The target is the cyclophilin-like domain-containing protein from Streptococcus, and the binder is an antibody Fv.

Target sequence: MFLISIHEERFELQLLDSPAAREFEALLPLTIEMKHVNSNEVYATLGTRFTSEDKKAGQIYAGDLKLWNGEGLVLFYHDFPSQYAYTDLGTVVNVKGLAQALSHSSRVTFMKV

Starting heavy and light chains, each numbered sequentially as shown: VH: EVQLQQSGAELARPGASVKLSCKASGYTFTDHSIQWVKQRPGQGLEWIGAIYPDDGETRYIQNFKGKATLTADKSSSTAYMQLSSLASEDSAVYYCARRGGLDTLGGLYYWGQGTSVTVSS VL: DIVMTQSPASLSMAIGEKVTIRCITSTDVKFGVNWYQQKPGEPPKLLISEFNRRAPGVPSRFSSSGYGTDFVFTIENMLSEDVADYYCLQSYSRVRTFGGGTKLEIK

Predicted complex (target, then binder):
Amino acid sequence: MFLISIHEERFELQLLDSPAAREFEALLPLTIEMKHVNSNEVYATLGTRFTSEDKKAGQIYAGDLKLWNGEGLVLFYHDFPSQYAYTDLGTVVNVKGLAQALSHSSRVTFMKV
Amino acid sequence: EVQLQQSGAELARPGASVKLSCKASGYTFTDHSIQWVKQRPGQGLEWIGAIYPDDGETRYIQNFKGKATLTADKSSSTAYMQLSSLASEDSAVYYCARRGGLDTLGGLYYWGQGTSVTVSS
Amino acid sequence: DIVMTQSPASLSMAIGEKVTIRCITSTDVKFGVNWYQQKPGEPPKLLISEFNRRAPGVPSRFSSSGYGTDFVFTIENMLSEDVADYYCLQSYSRVRTFGGGTKLEIK
């Protein structure tokens, strides 16, 4: 099972069974300072390139975890339409409280439990 | 090495206030909450509340709202708990504690040595 | 606030026996229960963290199980050094709560 911890709140993460998601899993545990973008998401570069398969998102959902340009980690906390392409990594199972936790802290820990 | 060093024993009269301190070292103070726990003589543990030093957010169990006030000073890496309107039931040992790392998830792994508060006429 | 009902309040066991302590939570806390040991004059010591995970350095005779509202802490093969008070704590909620505790003694 995978978790995201933000401001000492926990969120269950479900990772895809894909090359990019497996490469991301290999970095865990990972604590990273992320930056809010557009009041919709937090973003950070991981300092390494991933095997990626970019697809146009069409619709973003809160809790989506995606890869931007093969190296940028993106965690979304609002629903919105998008014309940009991403590689999917996974999703947060229950997003209740996610946006609120990110409003207190953008220091995000990803872990396998 | 993570350490939580608590202030010394307090003796107070009913109706007074005391302010307890918990000085943290060995880690970045703003990265973790400091949580506070009460234990009366011969009694169990009671969780009081927590403070997150980064933004000053506090959380209290209902019974301690209005009794305890949690603050933190980033510059001295010190958390404080003020107990107001002291009564005999406030006589206890008070601990500060911090969560451990990834190995302990949400568990309180680091503990101060405790501060004894005695309220007597 | 989430109520934690811990039982029994006290327990006398012989060396080598199996110790069982229970916590029932008033609401679903998933895997969010922790277990502490406390000896006289000392602060509590974390034995089992969330997800029934043993804390670093804790012997394998200590374990826990449970999910949701019903949690069990176990000591296999009690030793004299296990004489202590034991507490459960739910850390699922932003406001945490302890169980009432269990005093464990040698029979």

Everything below, structures and outcomes alike, is computed; no assay has measured any of this binding.

The first trial makes the mutation light-chain E50→Q, in CDR-L2, on the starting design. The variant is expected to be a much weaker binder, and the template stays as it is. In the template, E50 forms a salt bridge with target R10. Glutamine is close to glutamate in size but carries no charge, so losing the ionic partner of R10 is the likely reason. The model finds no reliable placement for the variant, so its new contacts cannot be read.

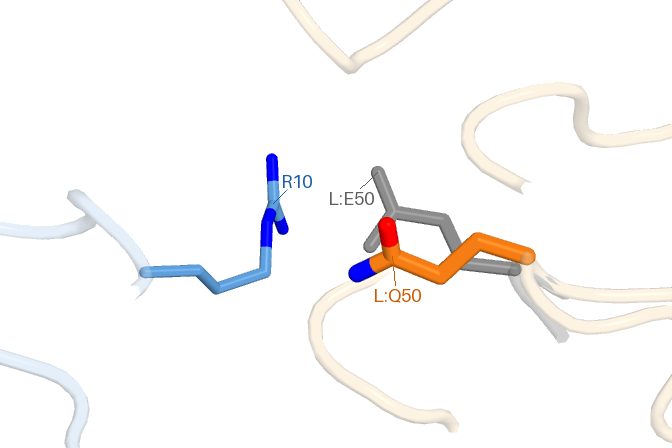
Light-chain E50→Q, laid onto the earlier design's pose, near target R10; the old side chain is gray, the new one orange and the target blue. Dashes in these pictures mark polar contacts in a single prediction; some don't hold up in repeat predictions, and the text doesn't count them.

The next trial combines two heavy-chain mutations, D31→E in CDR-H1 and L105→D in CDR-H3. Together they come out far behind in the prediction, and the template is unchanged. D31 starts in a salt bridge with target R107, while L105 rests against target V113. D31→E keeps the negative charge, whereas L105→D puts a charge where a greasy side chain met a greasy residue. That second change looks the more suspect, but the pair was tried only together and the variant's pose is not trustworthy, so the blame cannot be assigned.

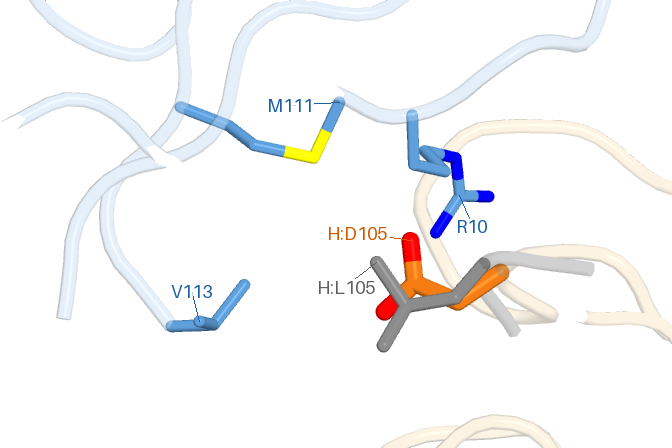
Heavy-chain L105→D near target R10, M111 and V113.

Heavy-chain E57→S, in CDR-H2, is tried next. Predicted affinity holds about level, and the template keeps E57. The glutamate hydrogen-bonds to target H7 and lies against target H104; the much smaller serine only grazes both. Since so much contact goes at so little predicted cost, the E57 side chain probably contributes little here.

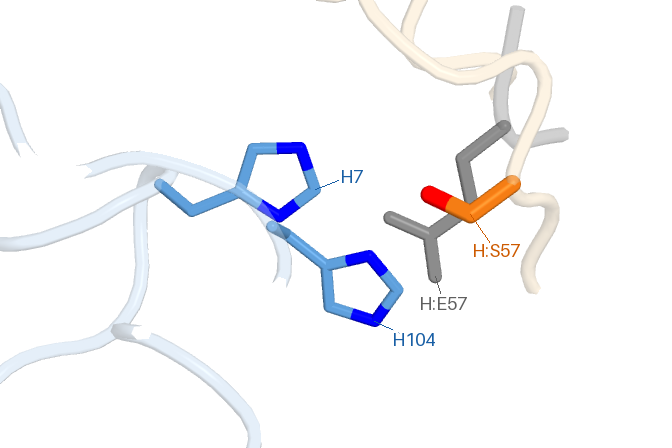
Heavy-chain E57→S near target H7 and H104.

Heavy-chain D31→N is the following mutation, in CDR-H1. It is computed to be neutral, and D31 stays in the template. The salt bridge with target R107 disappears, yet N31 still sits against that arginine, and heavy-chain D55 now also makes close contact with target H104. These remaining and added contacts may offset the lost charge pairing.

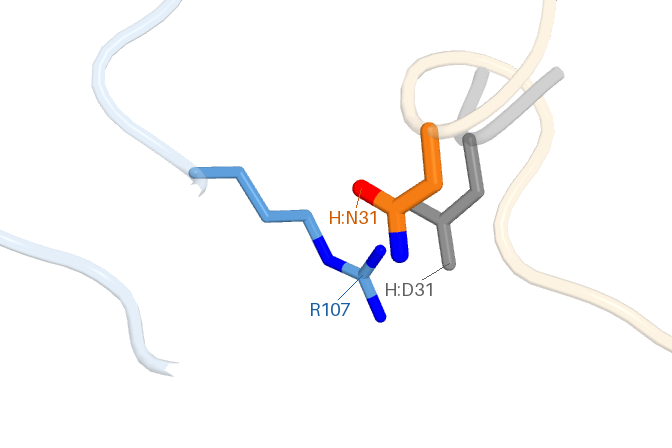
Heavy-chain D31→N near target R107.

In the next trial, heavy-chain Y52→I changes CDR-H2. The mutation is computed to be strongly unfavorable, so Y52 remains. In the template, this tyrosine lies against target H7. Isoleucine is also hydrophobic, but it is smaller and has no aromatic ring, which probably leaves H7 without a suitable partner. The variant has no dependable pose to show what replaces the contact.

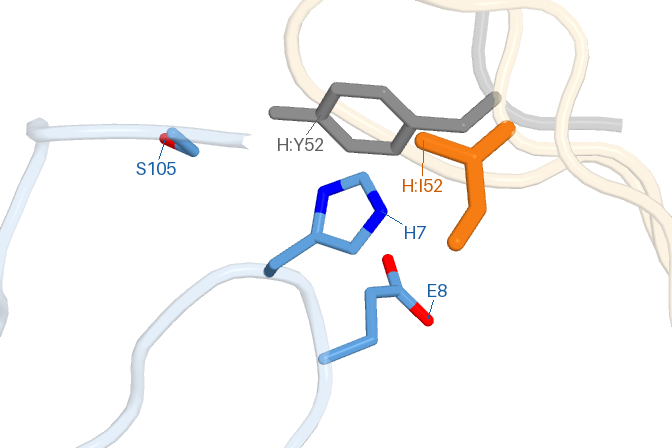
Heavy-chain Y52→I near target H7, E8 and S105.

Light-chain R53→I, in CDR-L2, comes next. It is expected neither to help nor to hurt, and the template is kept. R53 has only a glancing contact with target K112 and V113, and I53 has only a glancing contact with V113. With so little contact on either side of the change, a flat result is unsurprising.

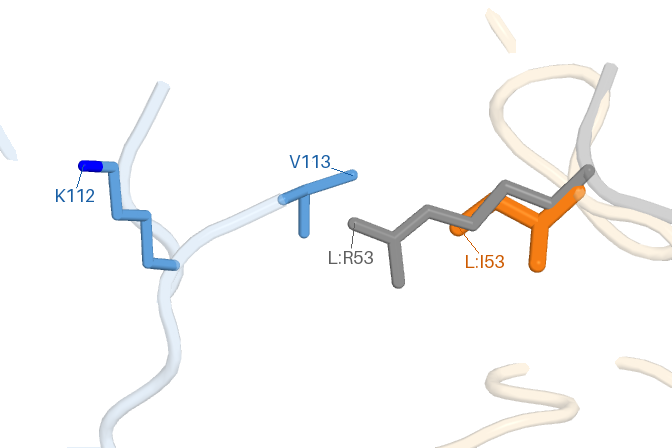
Light-chain R53→I near target K112 and V113.

Heavy-chain position 57 returns with E57→P. This time predicted affinity decreases greatly, and E57 stays. The hydrogen bond to target H7 and the contact with target H104 are what the template has to lose, but serine gave up much the same at little cost. The likelier problem is proline itself, whose ring restricts the backbone and may disturb the CDR-H2 loop. No credible pose is available to test that idea.

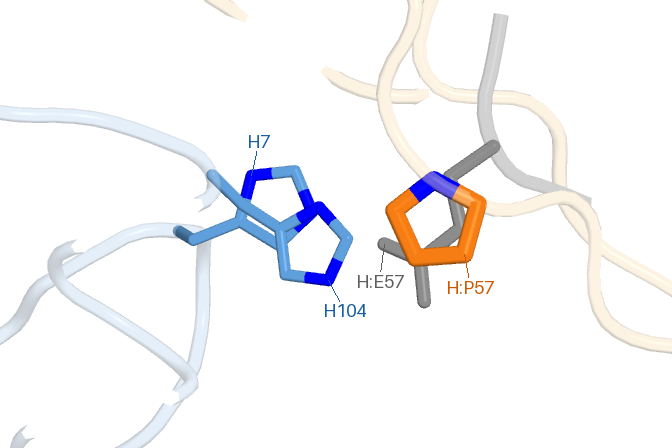
Heavy-chain E57→P, laid onto the earlier design's pose, near target H7 and H104.

Two heavy-chain mutations are then made together: H32→F in CDR-H1 and L105→F in CDR-H3. The double variant is expected to be a far weaker binder, and neither mutation is kept. H32 has only a slight contact with target E8, while L105 lies against target V113. Phenylalanine keeps position 105 hydrophobic but is bulkier than leucine, so crowding is one possible reason. The pairing, and a pose too uncertain to read, leave open which mutation does the harm.

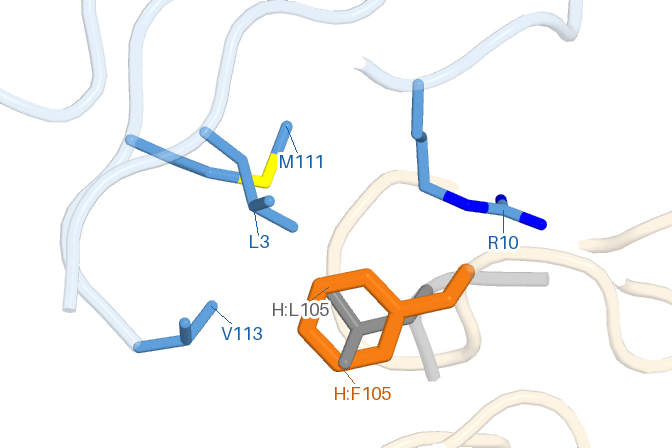
Heavy-chain L105→F near target L3, R10, M111 and V113.

Heavy-chain D31→K then reverses the charge at this CDR-H1 position. It falls far behind in the prediction, and D31 stays in the template. Here the aspartate's salt bridge partner is target R107, itself positive. A lysine would probably repel that arginine, whereas the neutral asparagine tried earlier could still sit beside it. The model does not settle on a pose for the lysine variant.

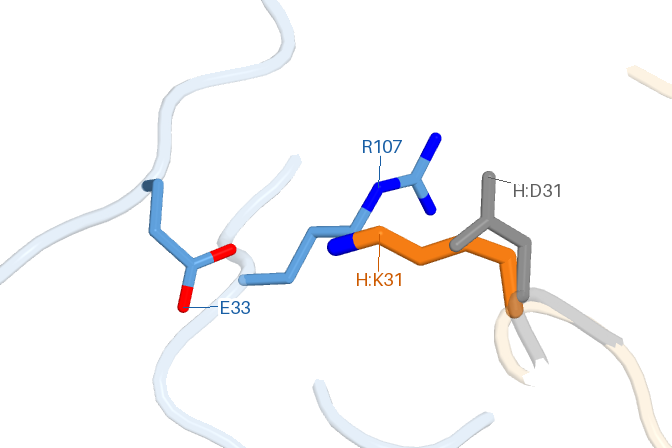
Heavy-chain D31→K, laid onto the earlier design's pose, near target E33 and R107.

The mutation in the following trial is light-chain Y92→E, in CDR-L3. It is computed to be highly favorable, and the template now carries E92. Both the old tyrosine and the new glutamate touch target R10 only lightly. Around them, light-chain F31 gains contact with target L3 and R10, and light-chain R96 no longer sits close to R10, where two positive charges had faced each other. A negative charge near R10 plausibly suits this spot, though so light a direct contact does not fully explain so large a gain.

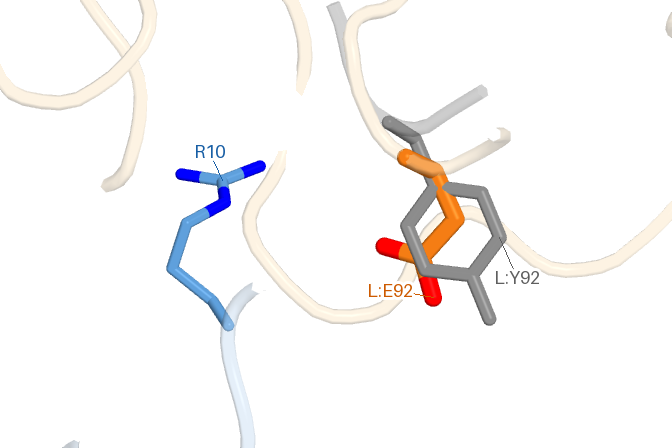
Light-chain Y92→E near target R10.

On this new template, heavy-chain R99→I is tried in CDR-H3. Predicted affinity increases, and I99 joins the template. R99 has a salt bridge with target E8 but also lies near the positively charged target R10. Isoleucine gives up the salt bridge and keeps close contact with E8. Removing the repulsion from R10 may be worth more than the ionic bond that is lost.

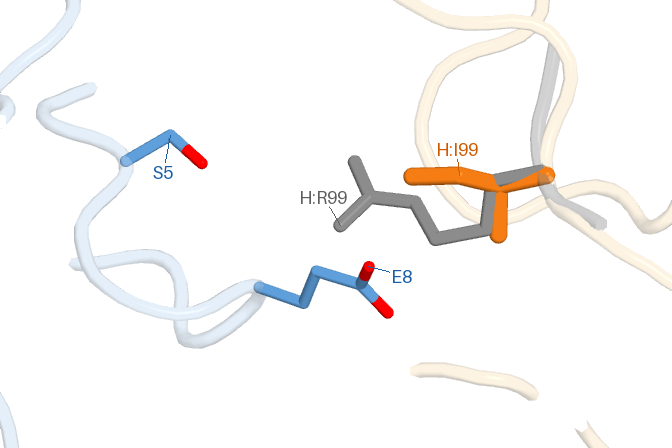
Heavy-chain R99→I near target S5 and E8.

The next trial pairs heavy-chain S33→F, in CDR-H1, with heavy-chain E57→D, in CDR-H2. The pair comes out ahead in the prediction, and both mutations enter the template. S33 hydrogen-bonds to target E8 through its backbone and its side chain. F33 keeps the backbone bond, loses the side-chain one, and spreads over target H7 and E8. D57 retains the hydrogen bond to H7 and the contact with target H104. Elsewhere, light-chain R94 gains contact with target E9, while heavy-chain Y52 loses its contact with E8. The added aromatic surface of F33 is a reasonable explanation, but the two mutations were never separated.

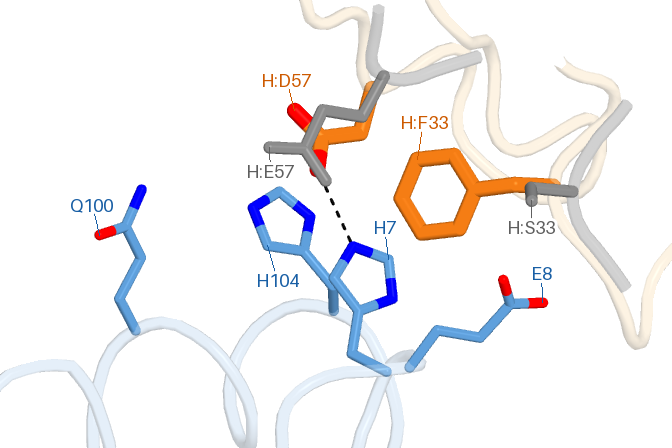
Heavy-chain S33→F and E57→D near target H7, E8, Q100 and H104.

Light-chain R94→K, in CDR-L3, follows. It is computed to leave binding about where it was, and R94 is retained. The arginine lies against target E9 and forms a salt bridge with it. The lysine still lies against E9 but loses the salt bridge, and it gains a hydrogen bond to target Q100. One polar contact seems to replace another.

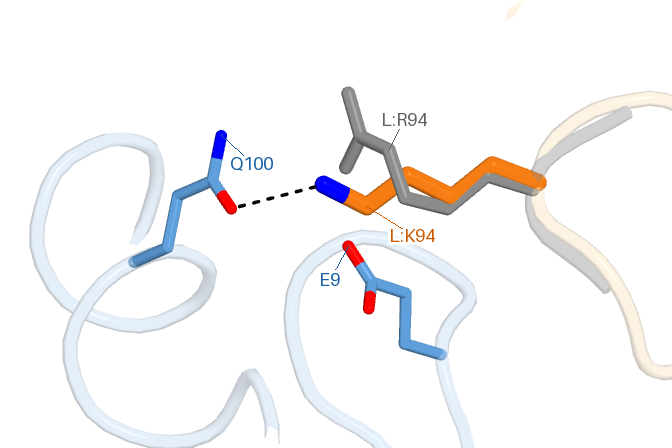
Light-chain R94→K near target E9 and Q100.

The mutation light-chain F31→Y adds a hydroxyl group to an aromatic side chain in CDR-L1. It is expected to hurt, and F31 stays. The phenylalanine touches target M1, L3 and R10; the tyrosine keeps L3 and R10 but loses M1. Other contacts shift too: the salt bridge from light-chain K30 to target E12 and the backbone hydrogen bond from light-chain S91 to R10 both vanish, while heavy-chain Y52 gains a hydrogen bond to target S105 and heavy-chain Q35 gains one to target E8. The polar hydroxyl probably suits the greasy surroundings of M1 less well.

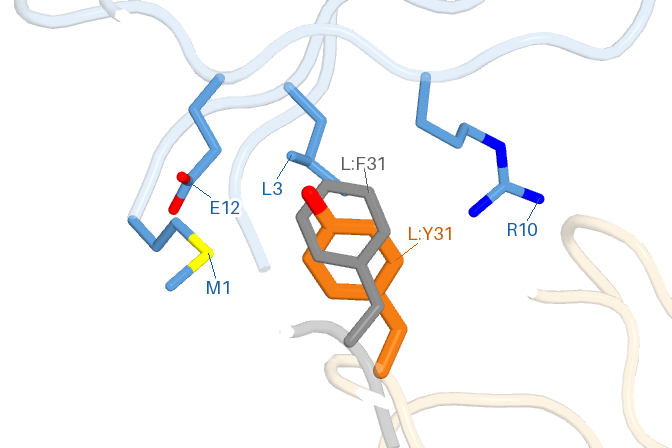
Light-chain F31→Y near target M1, L3, R10 and E12.

Two heavy-chain mutations come next, D55→T in CDR-H2 and L105→I in CDR-H3. Together they are computed to be unfavorable, and the template is unchanged. D55 hydrogen-bonds to target H104 and lies against it, but T55 makes only marginal contact. L105 now rests on target M111; I105 loses that and only brushes target R10 and V113. Weaker contact at both sites fits the result, without showing which site matters more.

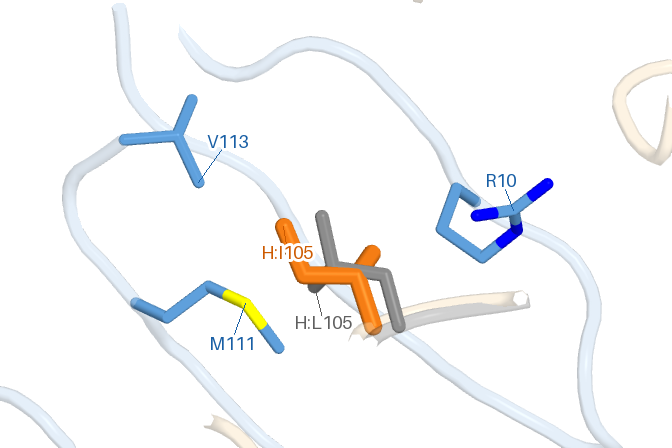
Heavy-chain L105→I near target R10, M111 and V113.

In CDR-L2, light-chain F51→V is then tried. The variant is expected to be a weaker binder, so F51 remains. The phenylalanine covers target M1, L3 and V113, while the valine reaches only V113. The salt bridge between light-chain K30 and target E12 is lost as well, and light-chain R96 again sits near the like-charged R10. Valine is hydrophobic but probably too small to cover this patch.

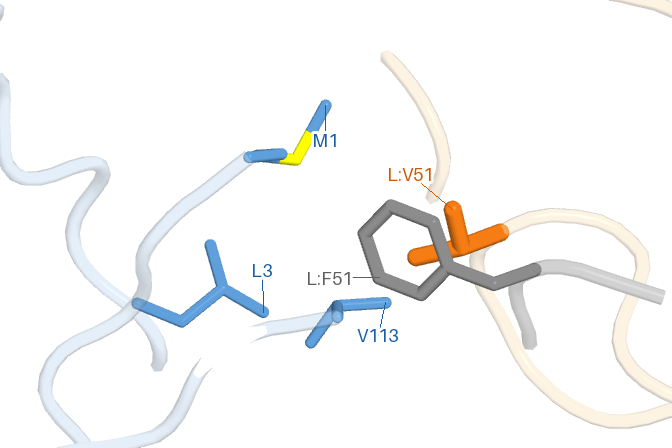
Light-chain F51→V near target M1, L3 and V113.

Light-chain R53→E brings a charge reversal to CDR-L2. It comes out behind in the prediction, and R53 stays. The arginine's faint contact with target K112 and V113 disappears, and the glutamate makes no lasting contact with the target. A negative charge near K112 might have been expected to help, so the contacts do not really explain this result.

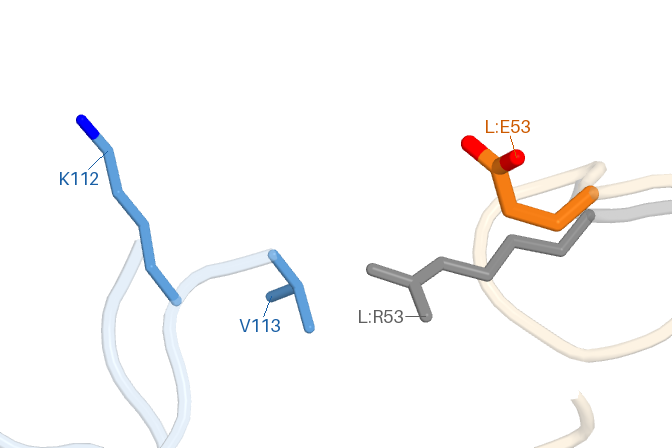
Light-chain R53→E near target K112 and V113.

The overall best design is therefore the template holding light-chain Y92→E and heavy-chain R99→I, S33→F and E57→D, which is predicted to bind far better than the starting design.

Final heavy and light chains: VH: EVQLQQSGAELARPGASVKLSCKASGYTFTDHFIQWVKQRPGQGLEWIGAIYPDDGDTRYIQNFKGKATLTADKSSSTAYMQLSSLASEDSAVYYCARIGGLDTLGGLYYWGQGTSVTVSS VL: DIVMTQSPASLSMAIGEKVTIRCITSTDVKFGVNWYQQKPGEPPKLLISEFNRRAPGVPSRFSSSGYGTDFVFTIENMLSEDVADYYCLQSESRVRTFGGGTKLEIK

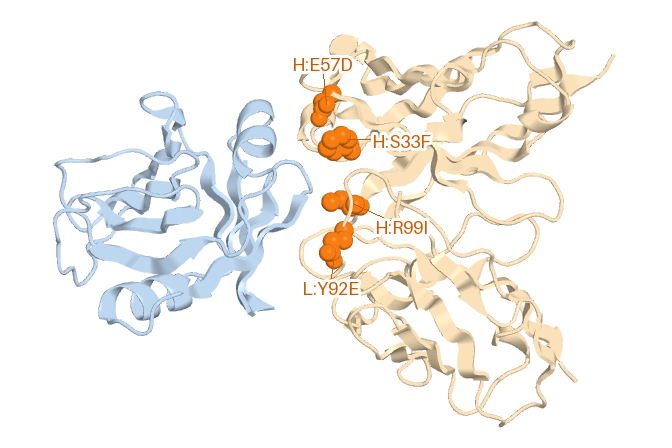
The whole final complex, with the target pale blue, the binder pale orange and the side chains that differ from the start shown as orange spheres.

For this target, the predictions favor a binder that matches charge around R10 and covers the greasy patch beside it. Light-chain position 50 needs a negative charge to pair with R10, as even the neutral glutamine is predicted to fail. A glutamate at light-chain 92 is favored too, and an uncharged isoleucine at heavy-chain 99 does better than an arginine close to R10. Light-chain positions 31 and 51 call for phenylalanine over M1 and L3; a tyrosine at the first or a valine at the second is predicted to cost affinity.

On the heavy chain, position 52 favors tyrosine over isoleucine against H7. Position 31 tolerates aspartate or asparagine beside R107, but a lysine there is best avoided. Position 57 accepts glutamate or serine, and aspartate within a favorable pair, but not proline. Phenylalanine at position 33 looks promising, though it was tested only with that aspartate. Leucine at position 105 is the safest choice, since aspartate, phenylalanine and isoleucine all appear in losing pairs, though none was tried alone. Light-chain position 94 accepts arginine or lysine near E9, and position 53 tolerates isoleucine but not glutamate, for reasons the contacts leave unclear.